# Side-chain replacements in a nanobody against a Bacillota peptidase

The surface this nanobody covers centres on a helical stretch where hydrophobic side chains lie among polar and charged ones. It belongs to a peptidase S8/S53 domain-containing protein from Bacillota, and the sequence here may be one domain of that protein. Every structure and binding effect below is a computational judgement from a predicted model of the interface, and none is measured.

Target: MKKIKIGIIDGYYRNDEEKNIITVNNSKIQNINNFHTKIILDLIKNKLGDSCERNIEFVILPILNLNNFGELRDLYWALEKCLLMDVDIINVSLGTNRVIKNKIIDKLIGELKKKGC

Starting nanobody: QVQLVESGGGLVQAGGSLRLSCAASGYTDSIHYMGWFRQAPGKEREGVAAMNLIRGSTLYADSVKGRFTISRDKGKNTVYLQMDSLKPEDTATYYCAAVLVYPGGLIEWQWGQGTQVTVSS

Co-folded model of the target and the binder:
């Protein structure tokens, strides 16, 4: 059965004991588990319910450093990775520390919505 | 919009205790998590403790387990961080955070301005 892929565009997170988590490498981001990302995953799992593991695969796309700052170029990188990996649903957790407002981002989001995101 | 106000920071001797509080105001119905992060000079910001306000579950950094306790006021969007057995390495600016979940799955983080905790030897 094909699993539903949820892209988590946030900080770094990896847990080799959780087989439904795939972490994409980003050399700009330290490979240290980010507490912010851990909270985001918990929130999404709670919304999905107790039986989500069988049908859900999480794709972690790290763009935030440990201080939870990221760059616009890295957001574009993460969105392109979501397209290449056929991610079905995208969660983007962007706070007020960095404001991303331009039509290029809207166009990429529109392309992902065509794939069911 | 949500505003977060921290209080309770200060200077304390090693082995002592402090209690931080964070009160949330504004459109608080969307808050699903509240918690604490800290940052010492020259170091990266790190998570300390967080509470899922819907389920009541808690998360702690390994470095504070058994010493720090996050709690909340019933019926209020105020969380507390009880910090016991304080060490000089706990010295940092402590930031409250709230995680808002909106219909449609949008997740937003709001941060307080921080309160200083200094632990002397």
């Amino acid at each position: 059965m094909k699993k539903i892929k949820i892209g988590i565009i946030d900080g770094y997170y990896r847990n080799d004991e959780e087989k439904n988590i795939i972490t994409v490498n980003n050399s700009k981001i330290q490979n240290i588990n980010n507490f912010h990302t851990k909270i985001i995953l918990d929130l999404i799992k709670n919304k999905l319910g107790d039986s989500c593991e069988r049908n859900i695969e999480f794709v972690i796309l790290p763009i935030l450093n440990l201080n939870n700052f990221g760059e616009l170029r890295d957001l574009y990188w993460a969105l392109e990775k979501c397209l290449l990996m056929d991610v079905d649903i995208i969660n983007v957790s962007l706070g007020t520390n960095r404001v991303i407002k331009n039509k290029i981002i809207d166009k990429l989001i529109g392309e992902l919505k065509k794939k069911g995101c | 919009q949500v505003q977060l106000v921290e209080s309770g920071g200060g200077l304390v001797q090693a082995g002592g205790s402090l209690r931080l509080s964070c009160a949330a105001s504004g459109y608080t119905d969307s808050i699903h998590y509240m918690g604490w992060f800290r940052q010492a000079p020259g170091k990266e910001r790190e998570g300390v403790a967080a509470m899922n306000l819907i389920r009541g579950s808690t998360l702690y950094a390994d470095s504070v387990k058994g010493r720090f306790t996050i709690s909340r006021d019933k019926g209020k969007n105020t969380v507390y961080l009880q910090m016991d057995s304080l060490k000089p390495e706990d010295t940092a600016t402590y930031y409250c955070a709230a995680v808002l979940v909106y219909p449609g799955g949008l997740i937003e983080w709001q941060w307080g301005q921080g309160t200083q905790v200094t632990v002397s030897s």

Numbering runs sequentially along each chain and follows no antibody scheme. At the start, binder Phe37, Ala50 and Leu59 surround target Phe35, while binder Tyr33, Val99, Val101, Ile107 and Trp109 cover target Ile39, Ile40 and Leu43 between them. Each variant is built on, and compared with, the best design so far, called the baseline.

## L106D

With L106D in CDR3, computed binding goes down. Binder Leu106 has no steady target contact, and the aspartate variant has no reliable docked position. Contacts therefore do not explain the loss, and the starting design remains the baseline.

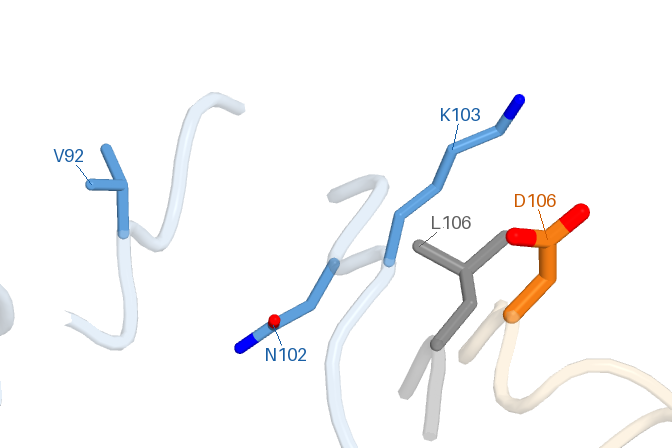
L106D near target Val92, Asn102 and Lys103, with the old side chain gray, the new one orange and the target's residues blue. Here and below, any dashes link polar atoms that lie close in one sampled model; the text goes by what most predictions agree on, which may be fewer bonds.

## I107V and W109H

The CDR3 pair I107V and W109H gives a poorer predicted binder. In the baseline, binder Ile107 rests on target Ile40, and binder Trp109 hydrogen-bonds to target His36 while covering His36, Ile39 and Ile40. The variant cannot be placed with confidence. Both replacements shrink side chains over a hydrophobic patch, a plausible cost that cannot be assigned to either alone.

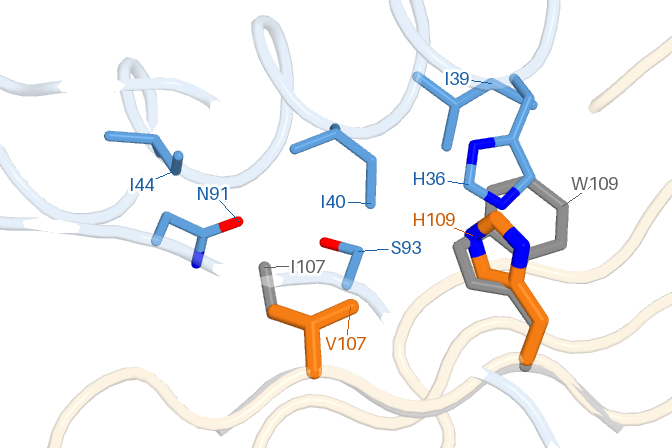
W109H and I107V laid onto the earlier pose, with target His36, Ile39, Ile40 and Ile44.

## Y33W and R55N

Combining Y33W in CDR1 with R55N in CDR2 is computed to be unfavorable. Binder Tyr33 lies against target Ile39, Asp42 and Leu43 and hydrogen-bonds to Asp42, while binder Arg55 hydrogen-bonds to target Asn46. The variant's pose is uncertain. Tryptophan is bulkier and lacks the hydroxyl, and asparagine has less reach than arginine, so either could be responsible.

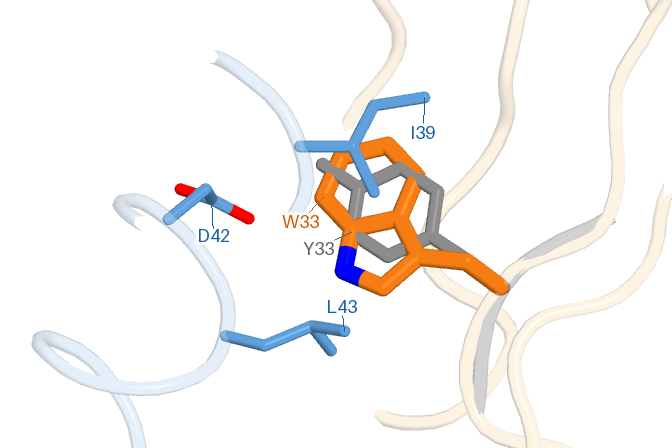
Y33W laid onto the earlier pose, beside target Ile39, Asp42 and Leu43.

## V99I and I107V

The variant carrying V99I and I107V is predicted to bind more weakly. These CDR3 replacements add a carbon where binder Val99 meets target Leu43 and remove one where binder Ile107 meets target Ile40. No dependable pose emerges. Hydrophobic character is preserved, so shape may matter, though the two effects are not separated.

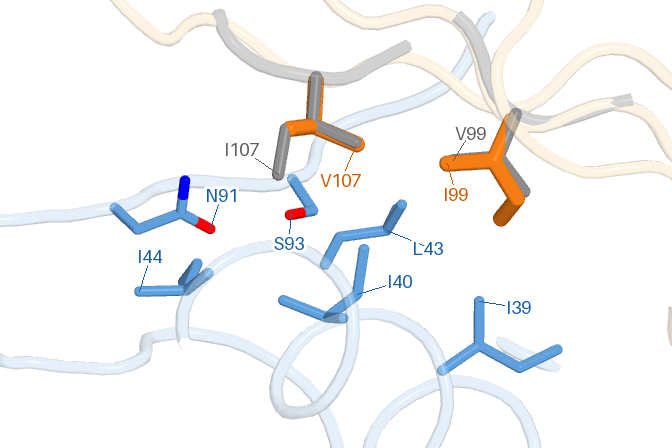
I107V and V99I laid onto the earlier pose, near target Ile39, Ile40, Leu43 and Ile44.

## L106Y

L106Y makes a poorer predicted binder. The original leucine holds no consistent contact, and the tyrosine variant does not settle on the target. Both a small acid and a large aromatic are unfavorable here on this baseline, for reasons the contacts do not reveal.

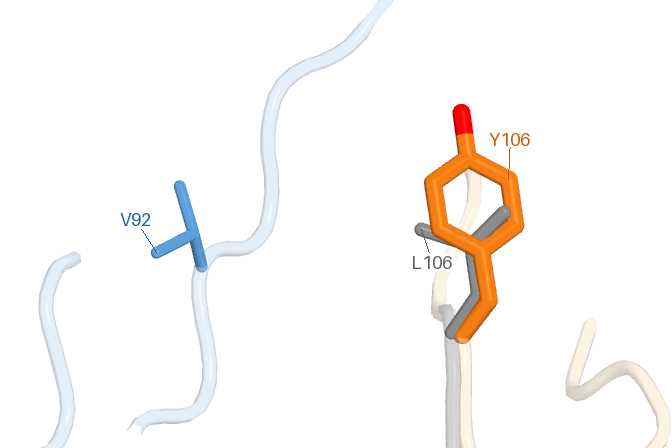
L106Y laid onto the earlier pose, near target Val92.

## S30G and W109F

Computed binding goes down with S30G and W109F, and the docking becomes uncertain. Binder Ser30 in CDR1 has no stable contact to lose, although glycine could loosen the loop. Phenylalanine keeps an aromatic ring at binder position 109 but cannot reproduce tryptophan's hydrogen bond to target His36. Either change may contribute, and the baseline is still the starting design.

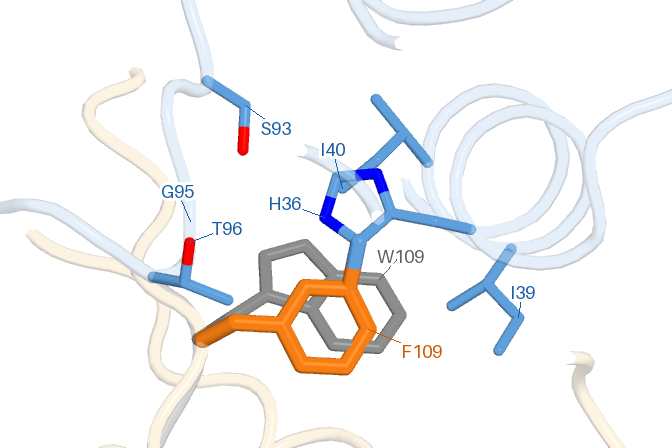
W109F with target His36, Ile39 and Ile40 among the surrounding residues.

## Y33E

Y33E is a better predicted binder. Binder Tyr33 touches target Ile39, Asp42 and Leu43 and hydrogen-bonds to Asp42. The glutamate still lies against Ile39 and Asp42 and forms a salt bridge with target Lys38, which appears to outweigh having a like charge near Asp42.

The pose also shifts. Binder His32 and Asn52 gain hydrogen bonds to target Asn46, and Asn52 now rests on target Asp42 without its former hydrogen bond. In the framework, binder Glu44 leaves target Leu66, and binder Arg45 loses its backbone hydrogen bond to target Asn67. The gain may reflect this whole rearrangement. Y33E is carried forward.

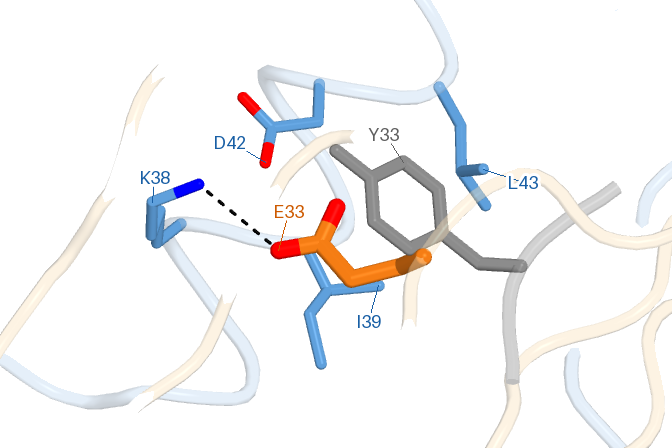
Y33E with target Lys38, Ile39, Asp42 and Leu43.

## A50D

A50D in CDR2 is computed to be favorable. Binder Ala50 touches only target Phe35 in the shifted pose, whereas aspartate reaches Phe35 and Ile39 and adds a second salt bridge to target Lys38. It too sits near target Asp42, but pairing with the lysine seems to compensate.

Elsewhere, binder Ser57 gains a backbone hydrogen bond to target Lys38, binder Leu106 meets target Lys101, and binder Ile107 moves from target Asn102 to Ile105. The baseline now contains Y33E and A50D.

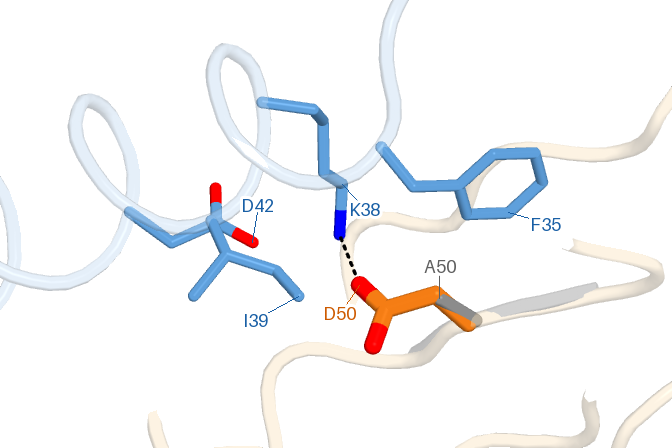
A50D with target Phe35, Lys38, Ile39 and Asp42.

## Y102R and G105L

With Y102R and G105L in CDR3, the nanobody is predicted to bind more weakly. Neither tyrosine nor arginine at binder position 102 engages the target steadily. Binder Gly105 makes a backbone hydrogen bond to target Asp106, while the leucine only grazes target Arg98 and Asn102. The missing bond is a possible cause, though an indirect effect of the arginine cannot be excluded.

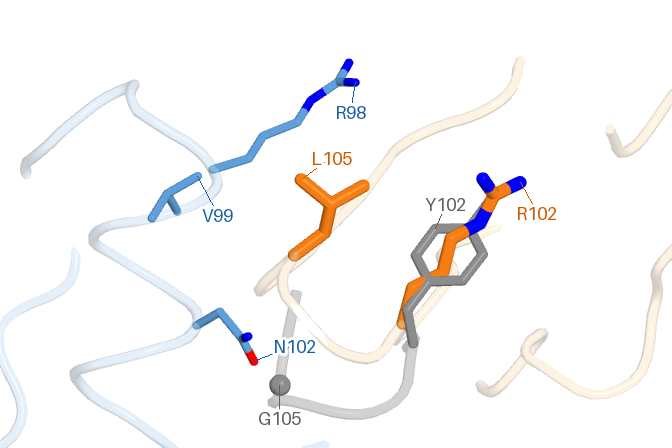
G105L and Y102R, with the old binder laid onto the new pose, near target Arg98, Val99 and Asn102.

## H32E and I54V

Computed binding goes up with H32E and I54V. In CDR1, binder His32 touches target Leu43 and hydrogen-bonds to target Asn46. Glutamate gives up the Leu43 contact, keeps the hydrogen bond and adds a salt bridge to target Lys47. In CDR2, valine rests on Asn46 just as isoleucine does.

Binder Gly104 also gains a backbone hydrogen bond to target Asp106, while binder Glu44 and Trp109 lose contact with target Asn67 and Asn97, respectively. The new charge pair is an attractive explanation, but it is not tested alone. Both replacements join the baseline.

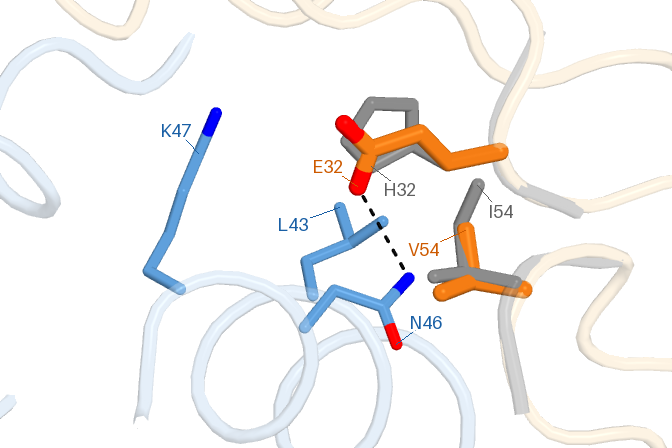
H32E and I54V with target Leu43, Asn46 and Lys47.

## G105L

On its own, G105L is computed to be unfavorable. The leucine contacts target Lys47, Ile105 and Asp106, and binder Leu106 picks up target Val99. However, the backbone hydrogen bonds from binder positions 104 and 105 to target Asp106 both disappear. So do the bond from binder Arg55 to the backbone of target Lys45 and the contact of binder Ile107 with target Ile105. Glycine probably allows a close backbone approach that added bulk cannot make up for.

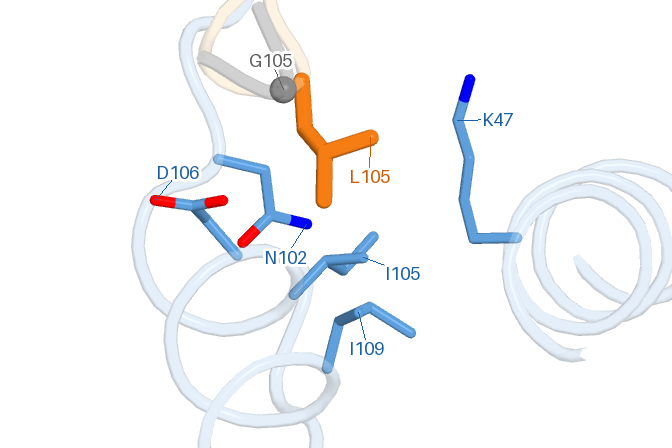
G105L with target Lys47, Asn102, Ile105, Asp106 and Ile109.

## L106D

On the present baseline, L106D leaves computed binding about the same. Binder Leu106 rests on target Lys101, whereas aspartate only brushes target Asn102 and Lys103, without a salt bridge. Binder Glu44 regains target Asn67, and binder Gly104 loses its bond to target Asp106. The same replacement is unfavorable in the starting design, so its effect seems to depend on context. The baseline keeps leucine.

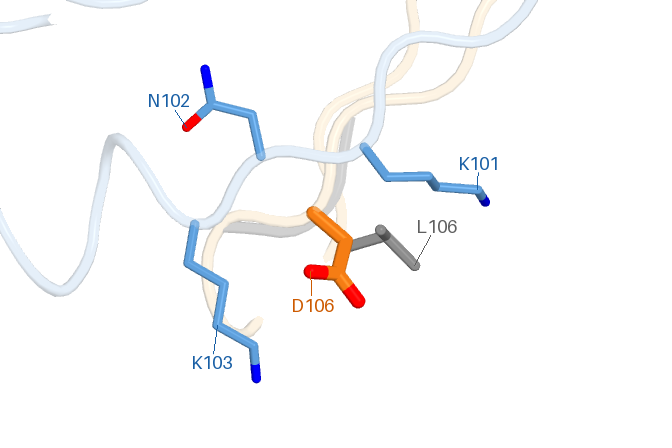
L106D with target Lys101, Asn102 and Lys103.

## V54I and R55M

The V54I and R55M variant is a poorer predicted binder. Binder position 54 touches target Asn46 with either side chain. Binder Arg55 lies along target Lys45, hydrogen-bonds to its backbone and forms a salt bridge with target Glu53. Methionine contacts target Asp42 and Lys45 but makes neither polar link.

The hydrogen bonds from binder Asn52 to target Asn46 and from binder Gly104 to target Asp106 also go. Losing arginine's polar reach is a likely cause, although the paired replacement prevents a firm assignment.

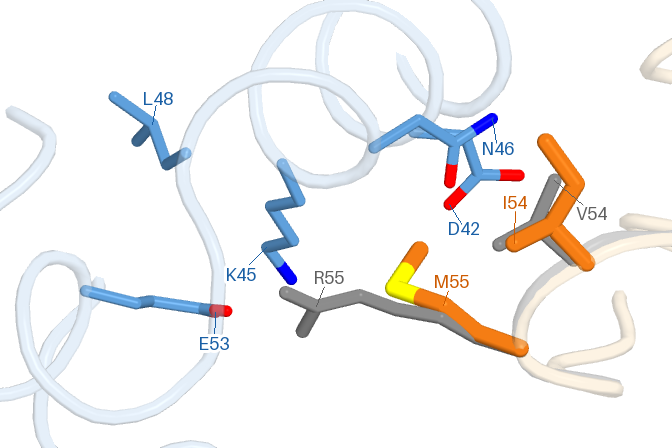
R55M and V54I with target Asp42, Lys45, Asn46, Leu48 and Glu53.

## L59Y and W109V

Together, L59Y and W109V send computed binding sharply down. Binder Leu59 fits against target Asn33, Phe35 and Lys38, and binder Trp109 now spans target Ile39 and Ile100. The variant has no trustworthy pose. Tyrosine may crowd the first site, and valine may be too short to cover the second, but their shares are unknown.

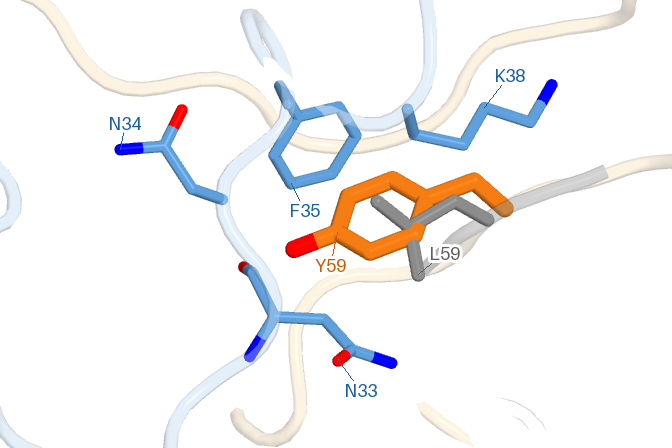
L59Y laid onto the earlier pose, with target Asn33, Asn34, Phe35 and Lys38.

## E33Y and D50A

Restoring two starting residues with E33Y and D50A gives a far poorer predicted binder. Tyrosine recovers its contact with target Leu43 and its hydrogen bond to target Asp42, and alanine still touches target Phe35 and Ile39. Both salt bridges to target Lys38 vanish.

The pose shifts, bringing framework residues Phe37 and Glu44 onto the target, while binder Glu32 and Asn52 lose their hydrogen bonds to target Asn46. This supports the inference that the two acids help set the docking geometry, which is worth more than relieving their repulsion with target Asp42.

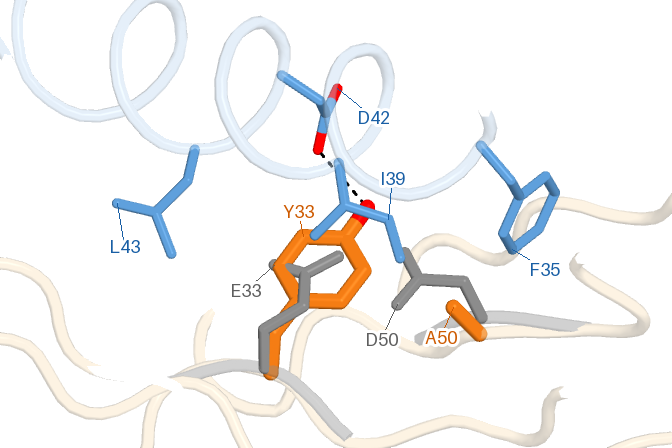
E33Y and D50A, with the old binder laid onto the new pose, beside target Phe35, Ile39, Asp42 and Leu43.

## N52F

N52F in CDR2 is predicted to bind much more weakly. Binder Asn52 sits against target Asp42 and hydrogen-bonds to target Asn46, while the phenylalanine variant finds no convincing placement. A large ring that cannot make this hydrogen bond probably fits badly in such a polar spot.

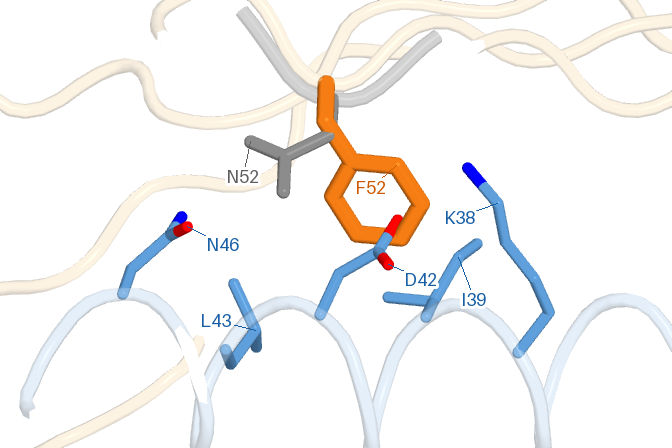
N52F laid onto the earlier pose, with target Lys38, Ile39, Asp42, Leu43 and Asn46.

## The resulting design

The best design carries H32E, Y33E, A50D and I54V. It is a far better predicted binder than the start, and its modelled interface is moderately confident.

Final nanobody: QVQLVESGGGLVQAGGSLRLSCAASGYTDSIEEMGWFRQAPGKEREGVADMNLVRGSTLYADSVKGRFTISRDKGKNTVYLQMDSLKPEDTATYYCAAVLVYPGGLIEWQWGQGTQVTVSS

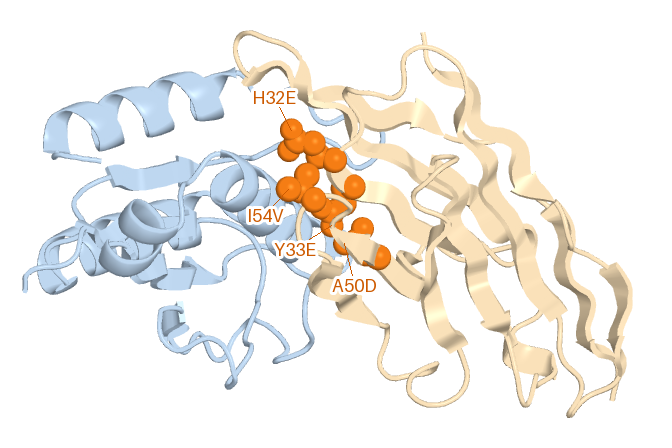
The whole final complex, with the target pale blue, the binder pale orange and side chains that differ from the start as orange spheres.

## What this target wants from a binder

The predictions favor charge pairing around a hydrophobic centre. The clearest preference is for acids at binder positions 33 and 50, both meeting target Lys38 despite the nearby Asp42. Binder Glu32 facing target Lys47 and binder Arg55 facing target Glu53 extend the pattern, though their support comes only from paired replacements.

Target Asp42 and Asn46 appear to suit a compact polar residue such as binder Asn52. Target Asp106 takes backbone hydrogen bonds from binder Gly104 and Gly105. Binder Leu59, Val99, Val101, Ile107 and Trp109 supply hydrophobic cover across target Phe35, Ile39, Leu43, Ile100 and Ile105.

The predictions argue against removing the two acids at target Lys38, against phenylalanine at binder position 52 and against leucine at 105. They also counsel caution in shrinking binder Ile107 or Trp109 or replacing binder Arg55, since every variant that does so is a poorer predicted binder, although each carries a second replacement.